The target is a carboxymuconolactone decarboxylase-like domain-containing protein from Actinomycetes: MFADHTPESAPPAARPAMTATAKKFGRVPSAVARLATSPELLNGFLKLSAIFESTTLTALEREVLIMTVAARNECHLCVAMHTATLTRLSAAPELVAALRAEAPLPEPRLEALRVFVHAVMDTRGEVPAEGLEAFTGAGYTQRNALEVVLGIGTYTLSTFANRLTRAPLDDAFAEHAWHAA

The starting design is a 71-residue minibinder: MTQEEELMYLKKLIVQIFLRAPDPNLREEAISYADEFEKAFENFKKKYPNFQQEQLDSIEYHYEVAVSYIQ

Computed backbone of the complex, before any changes:
């Protein structure tokens, strides 16, 4: 059973990241507190998430990707947290509902992104030429295709770790609670 | 520079801090990028007062994480 670390109990290398994350959320979320068991994983994830945010995908596209990975990997905490993020980005309610249900998205460009994310995950990267052509035909670039791979890797790391550690849903996200169908 | 280019500039400064902060030999460079980020971020917020708050909050969060590693 993984425990929630405090700054005092965590390996020292994890303390700066715990403090910075607590500033954003008002406390150390249980996911971060459990990831602190490996400063390497925690610090690596936070660095990768910052690099992913610097890609050429828009904020909404990045969250569509993250929700697609989170729902596919059945990470109930991750879906709840990123539902909150989508809400703060003013995402359309029907888009959020579709993402949570793993259903086709209303906007064709975002649906093409969702389909491509699934294709990369399902084939472990060996997407047929037709799948890549459908993605670029929707207006994405080959650079975007690799940015999708970056996002999938980044958020597989966090969804796997949150599930492995049994990270609980913090009260701040309770209104967005979610279960895989 | 367009708004999108200015936004990307902020994000690239954060990545520059991440690349240097863990190495004590690069401490002064990391601080220099952090100083530039703070200046550019304040200017961005003044220039674009209606910019979406969630994105500003995310940028500030990643910046705080990056500087937390400065040795």
């Amino acid at each position: 059973m993984f425990a929630d670390h405090t700054p005092e109990s965590a390996p020292p290398a994890a303390r700066p990241a715990m403090t910075a994350t607590a500033k954003k959320f008002g406390r150390v979320p249980s996911a971060v507190a459990r990831l602190a068991t490996s400063p390497e994983l925690l610090n690596g994830f936070l660095k990768l998430s910052a690099i992913f945010e610097s890609t050429t995908l828009t904020a909404l596209e990045r969250e569509v990707l993250i929700m697609t990975v989170a729902a596919r990997n059945e990470c109930h905490l991750c879906v709840a947290m990123h539902t909150a993020t989508l809400t703060r980005l003013s995402a359309a309610p029907e888009l959020v509902a579709a993402l949570r249900a793993e259903a086709p998205l209303p906007e064709p460009r975002l649906e093409a992104l969702r389909v491509f994310v699934h294709a990369v995950m399902d084939t472990r990267g060996e997407v047929p030429a037709e799948g890549l052509e459908a993605f670029t035909g929707a207006g994405y670039t080959q650079r975007n295709a690799l940015e999708v791979v970056l996002g999938i890797g980044t958020y597989t790391l966090s969804t796997f770790a949150n599930r492995l550690t049994r990270a609980p849903l913090d009260d701040a996200f309770a209104e967005h609670a979610w279960h895989a169908a | 520079m367009t708004q999108e280019e200015e936004l990307m500039y902020l994000k690239k400064l954060i990545v520059q801090i991440f690349l240097r902060a863990p190495d004590p030999n690069l401490r002064e460079e990391a601080i220099s990028y952090a100083d530039e980020f703070e200046k550019a971020f304040e200017n961005f917020k003044k220039k674009y007062p209606n910019f979406q708050q969630e994105q500003l909050d995310s940028i500030e969060y990643h910046y705080e994480v990056a500087v937390s590693y400065i040795q």

The site is largely helical. Binder helix 3 lies across target residues Pro16, Ala17, Ala20, Thr21, Leu46 and Ala50, with the charged Lys24, Glu53 and Arg88 also within reach. Binder helix 1 rests on the target stretch from Lys47 to Ser54.

All structures are models, and every effect on binding comes from a calculation on the interface rather than from an experiment. Each step mutates the parent sequence, meaning the best binder so far, and is compared with it.

## Step 1: Val65Phe

Val65Phe is predicted to destabilize the complex greatly. On helix 3, valine sits against target Ala20 and Leu46. Phenylalanine keeps Leu46 but trades Ala20 for Ala17, and binder Tyr61 loses its hydrogen bond to target Thr21. The ring may be too bulky to fit without disturbing its neighbor.

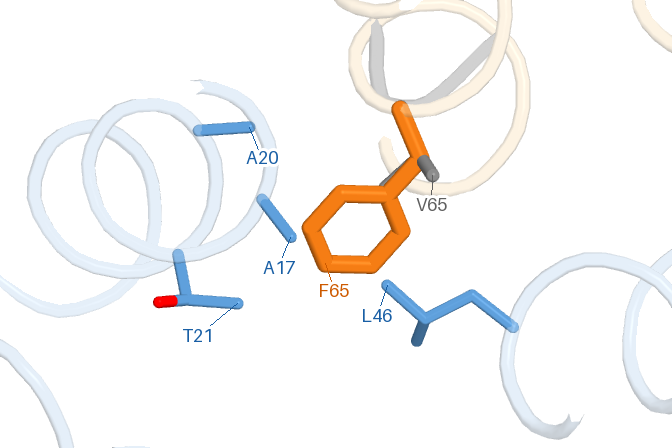
Val65Phe, with the old side chain in gray, the new one in orange, and target Ala17, Ala20, Thr21 and Leu46 in blue. These views use one predicted model apiece and draw its polar contacts as dashes; the text counts only contacts that most of the models share.

## Step 2: Tyr61Thr

A large destabilization is predicted for Tyr61Thr. The helix 3 tyrosine hydrogen-bonds to target Thr21 and lies against Thr21 and Lys24, whereas threonine meets only Ala20. Some contacts form elsewhere, but others with target Ala59 and Leu89 disappear. Threonine is probably too short to replace the ring.

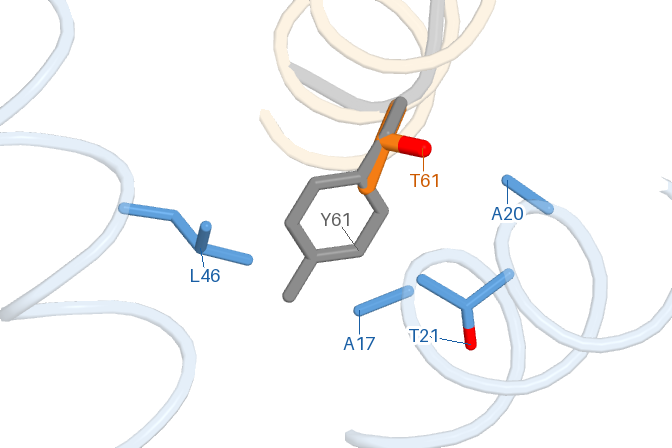
Tyr61Thr near target Ala17, Ala20, Thr21 and Leu46, with the old binder overlaid on the new pose.

## Step 3: Asp35Asn

Asp35Asn is predicted to stabilize the complex and enters the parent sequence. It removes a negative charge from helix 2, where neither residue makes lasting contact with the target. Binder Phe18 gains a contact with target Leu46, but the contacts offer no direct explanation for the result.

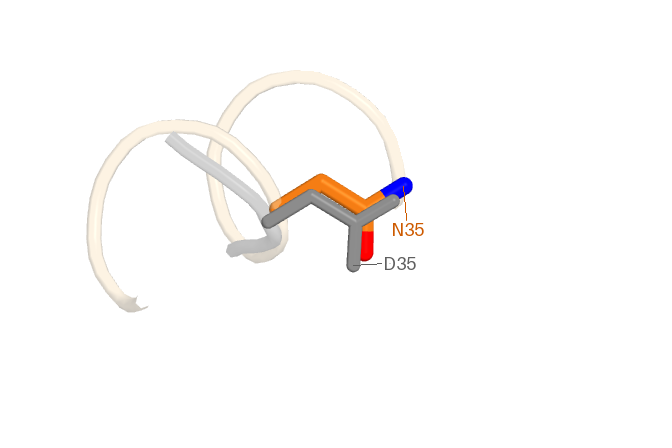
Asp35Asn, with no target residue near enough to show.

## Step 4: Gln52Asn, Glu54Gln and Tyr61Trp

Together, Gln52Asn, Glu54Gln and Tyr61Trp are predicted to stabilize the complex, and all three are carried forward. In the binder loop, residue 52 moves its hydrogen bond from the backbone of target Leu89 to that of Arg88. On helix 3, Gln54 replaces a salt bridge to target Arg88 with a hydrogen bond and also reaches Thr85.

Trp61 keeps the tyrosine's interactions and extends its larger ring system to the hydrophobic target residues Phe25 and Leu46. Binder Asp57 also gains a salt bridge to target Lys24. This step alone cannot assign the benefit to any one mutation.

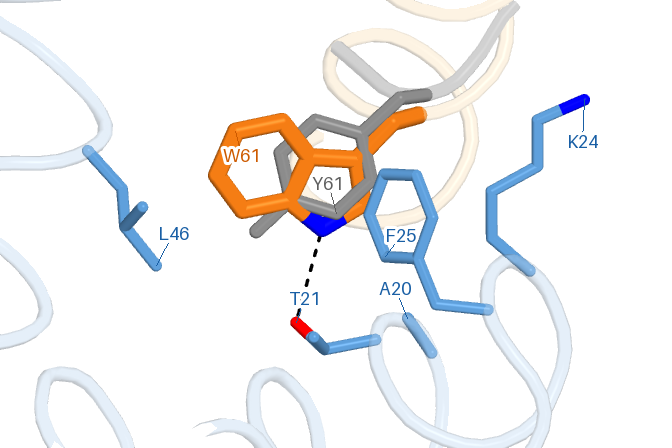
Tyr61Trp among target Ala20, Thr21, Lys24, Phe25 and Leu46.

## Step 5: Asn52Phe, Glu60Asp and Val65Arg

The combination of Asn52Phe, Glu60Asp and Val65Arg is predicted to destabilize the complex severely. The variant cannot be placed reliably on the target, so only the old contacts offer clues. Phenylalanine cannot make Asn52's side-chain hydrogen bond, aspartate shortens the residue that pairs with target Lys24, and arginine brings bulk and charge toward target Leu46. Any of these could contribute.

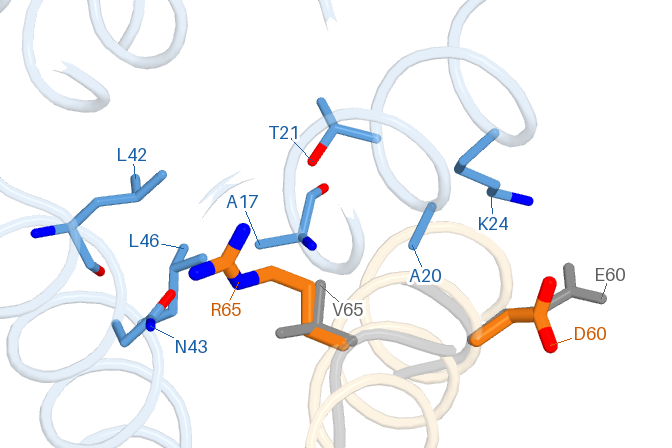
Val65Arg and Glu60Asp overlaid on the earlier pose, near target residues including Lys24, Asn43 and Leu46.

## Step 6: Trp61Arg

For Trp61Arg, the prediction is a strongly destabilized complex, with no dependable binding geometry. A flexible, charged chain is probably a poor substitute for the ring against target Phe25 and Leu46, and target Lys24 may repel it.

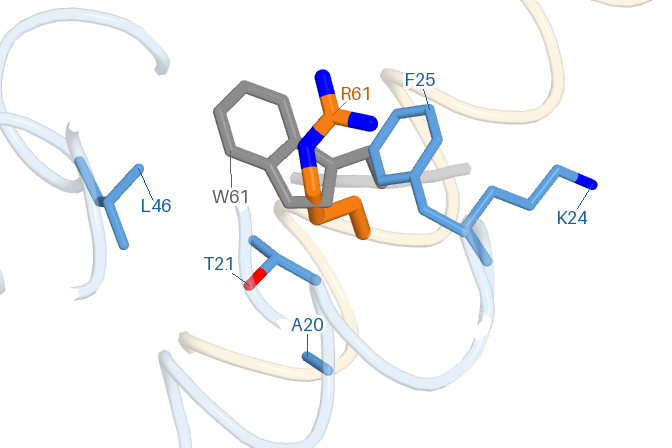
Trp61Arg with target Ala20, Thr21, Lys24, Phe25 and Leu46.

## Step 7: Met8Glu, Glu60Tyr and His62Tyr

Met8Glu, Glu60Tyr and His62Tyr are jointly predicted to destabilize the complex greatly, and the binder's placement is uncertain. In the parent sequence, Met8 on helix 1 touches target Ser54, while Glu60 on helix 3 pairs with target Lys24. Binder His62 hydrogen-bonds to target Ser49 and fits against Ala50 and Glu53. Loss of the salt bridge or crowding at position 62 is plausible, but the effects cannot be separated.

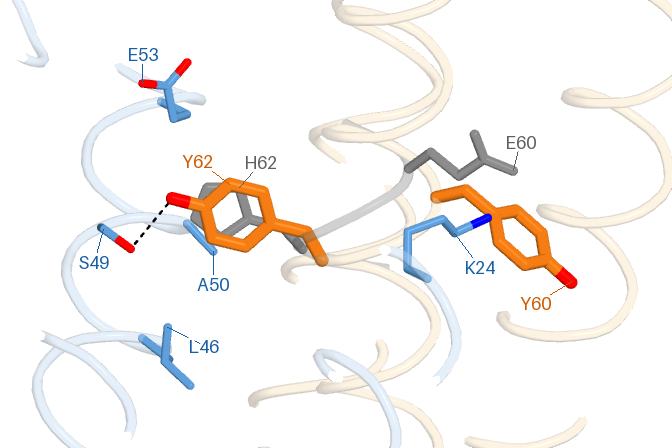
His62Tyr and Glu60Tyr with target Lys24, Leu46, Ser49, Ala50 and Glu53.

## Step 8: Lys11Arg

Lys11Arg is predicted to leave stability essentially unchanged and is not retained. On helix 1, lysine's hydrogen bond to the backbone of target Glu53 gives way to a salt bridge with that residue. Either side chain leaves a positive charge near target Arg62. Binder Gln54 loses its hydrogen bond to target Arg88, so gains and losses may cancel.

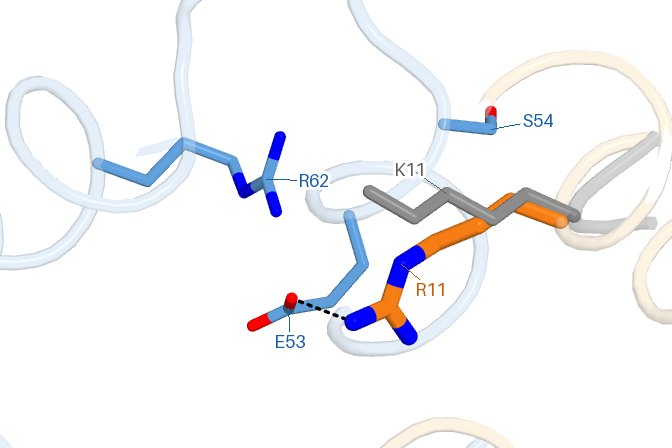
Lys11Arg beside target Glu53, Ser54 and Arg62.

## Step 9: His62Ser

His62Ser is predicted to destabilize the complex sharply. Serine only grazes target Ala50, giving up histidine's hydrogen bond to Ser49 and its packing there and on Glu53. Binder Gln54 and Gln55 also lose contacts. The small side chain probably leaves a gap, which a new salt bridge from binder Lys11 to target Glu53 does not offset.

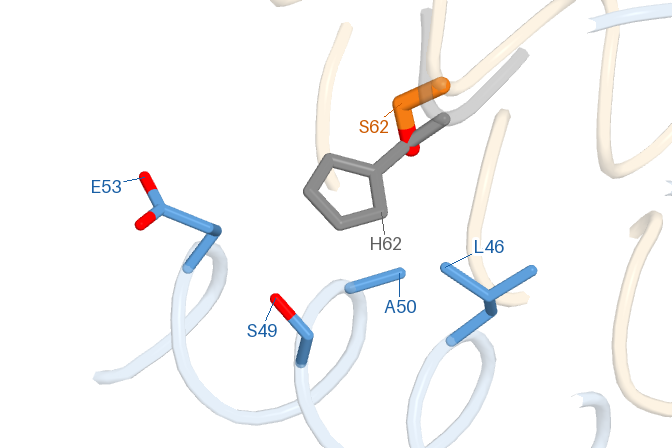
His62Ser facing target Leu46, Ser49, Ala50 and Glu53.

## Step 10: Trp61Tyr

The reversion Trp61Tyr brings a large predicted destabilization. Tyrosine keeps the hydrogen bond to target Thr21 and the contacts with Lys24 and Phe25, but falls short of Leu46. Binder His62 also loses its hydrogen bond to target Ser49. By isolating one mutation from step 4, this result shows that tryptophan matters in the current parent sequence.

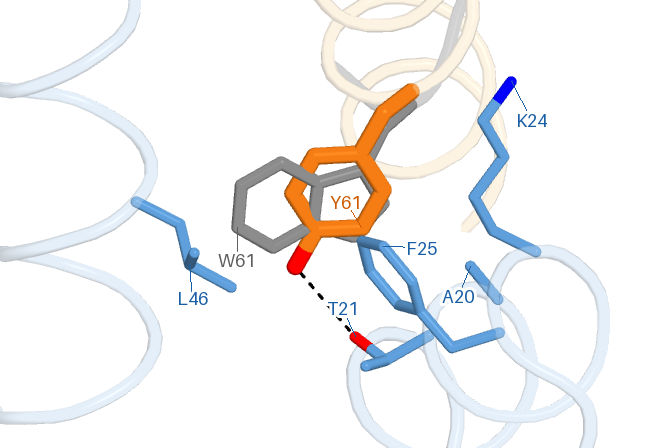
Trp61Tyr alongside target Ala20, Thr21, Lys24, Phe25 and Leu46.

## Step 11: Trp61Phe

Trp61Phe is predicted to destabilize the complex, though less than Trp61Tyr. Phenylalanine retains target Leu46 and adds Ala20, but loses Phe25 and the hydrogen bond to Thr21. The salt bridge from binder Asp57 to target Lys24 also goes. The comparison suggests that hydrophobic contact with Leu46 counts for more than the hydrogen bond, and tryptophan supplies both.

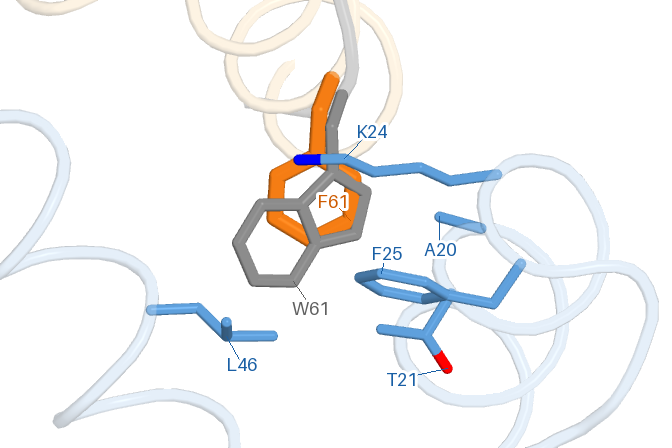
Trp61Phe among target Ala20, Thr21, Lys24, Phe25 and Leu46.

## Step 12: Gln55Val

With Gln55Val, the complex is predicted to be greatly destabilized. Near the start of helix 3, glutamine spans target Ala59 and Leu89, while valine hardly reaches Leu89. Binder Asp57 also loses its salt bridge to target Arg88. Valine's shorter reach and weaker preference for helices may both play a part.

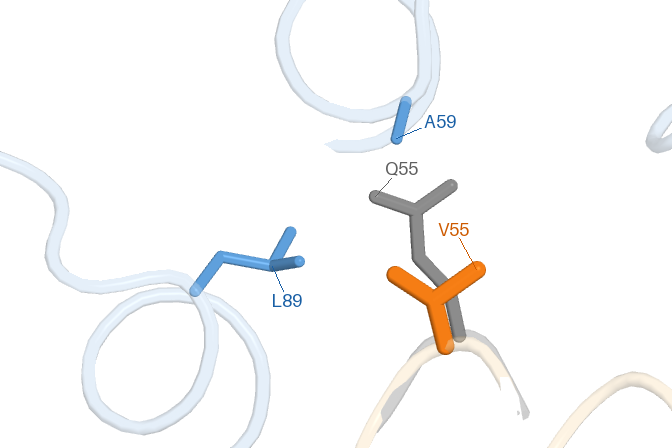
Gln55Val next to target Ala59 and Leu89.

## Step 13: Ser58His

Ser58His is predicted to destabilize the complex strongly. Both residues hydrogen-bond from helix 3 to target Glu53, and histidine adds packing against it. However, binder Lys11 and Asn52 lose their hydrogen bonds to the target backbone at Glu53 and Arg88, respectively. The larger side chain may push the neighboring surfaces apart.

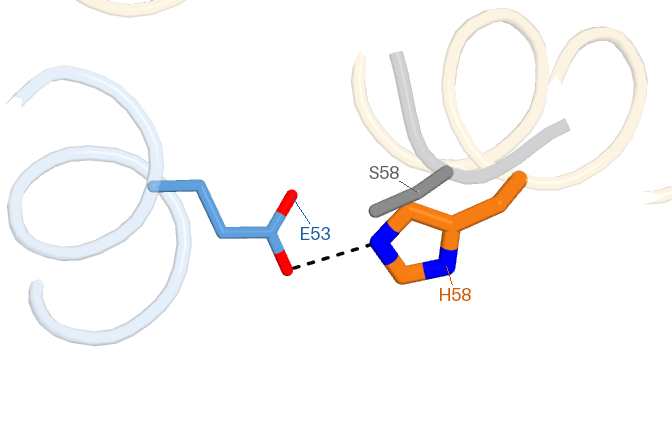
Ser58His opposite target Glu53.

## Step 14: Phe18Glu

Destabilization is predicted for Phe18Glu. The helix 1 ring covers target Leu46, Lys47 and Ala50. Glutamate touches only Lys47 and forms no salt bridge, so it appears to sacrifice nonpolar contact for little return.

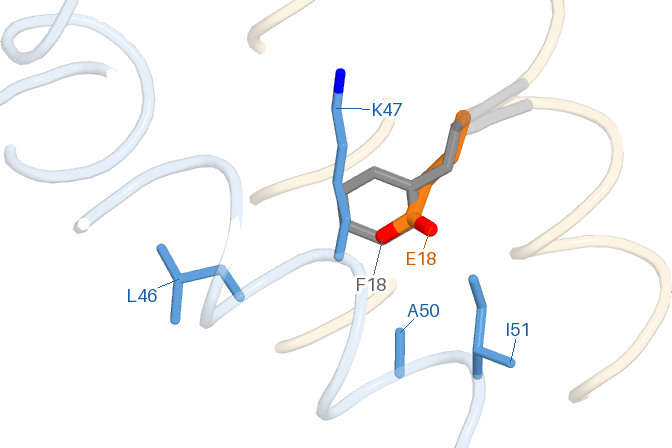
Phe18Glu with target Leu46, Lys47, Ala50 and Ile51.

## Step 15: Leu19Asp

Leu19Asp is predicted to stabilize the complex and is kept. On helix 1, leucine merely brushes target Lys47, whereas aspartate forms a salt bridge with it. Unlike at position 18, an acidic residue here gains a charge pair with little packing to lose, which probably explains the benefit.

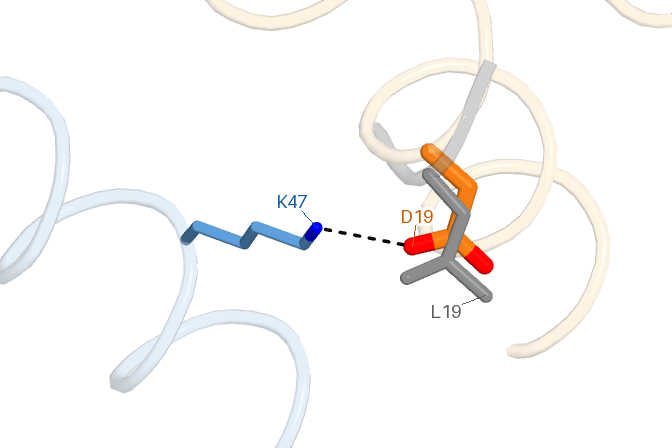
Leu19Asp beside target Lys47.

## The resulting design

The best design carries Leu19Asp, Asp35Asn, Gln52Asn, Glu54Gln and Tyr61Trp, and its complex is predicted to be far more stable than that of the starting design.

Its sequence is: MTQEEELMYLKKLIVQIFDRAPDPNLREEAISYANEFEKAFENFKKKYPNFNQQQLDSIEWHYEVAVSYIQ

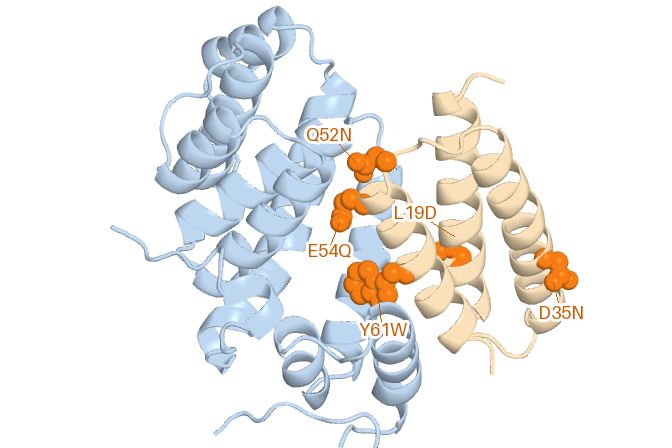
The final complex, with the target in pale blue, the binder in pale orange and the mutated side chains as orange spheres.

## What the target asks of a binder

The predictions favor an interface carried mainly by helix 3. At binder position 61, they prefer tryptophan, which reaches target Phe25 and Leu46 while hydrogen-bonding to Thr21. Around it, they favor a long polar glutamine at 55, a small serine at 58, a hydrogen-bonding histidine at 62 and a compact valine at 65.

On helix 1, they favor an aromatic ring at 18 and an acidic residue at 19 to pair with target Lys47, while position 11 accepts lysine or arginine. Binder Asn35 is preferred for unclear reasons, and the separate contributions of Asn52 and Gln54 remain unknown.

The predictions argue against added bulk at binder positions 58 and 65, smaller side chains at 55, 61 and 62, and charged replacements for the rings at 18 and 61.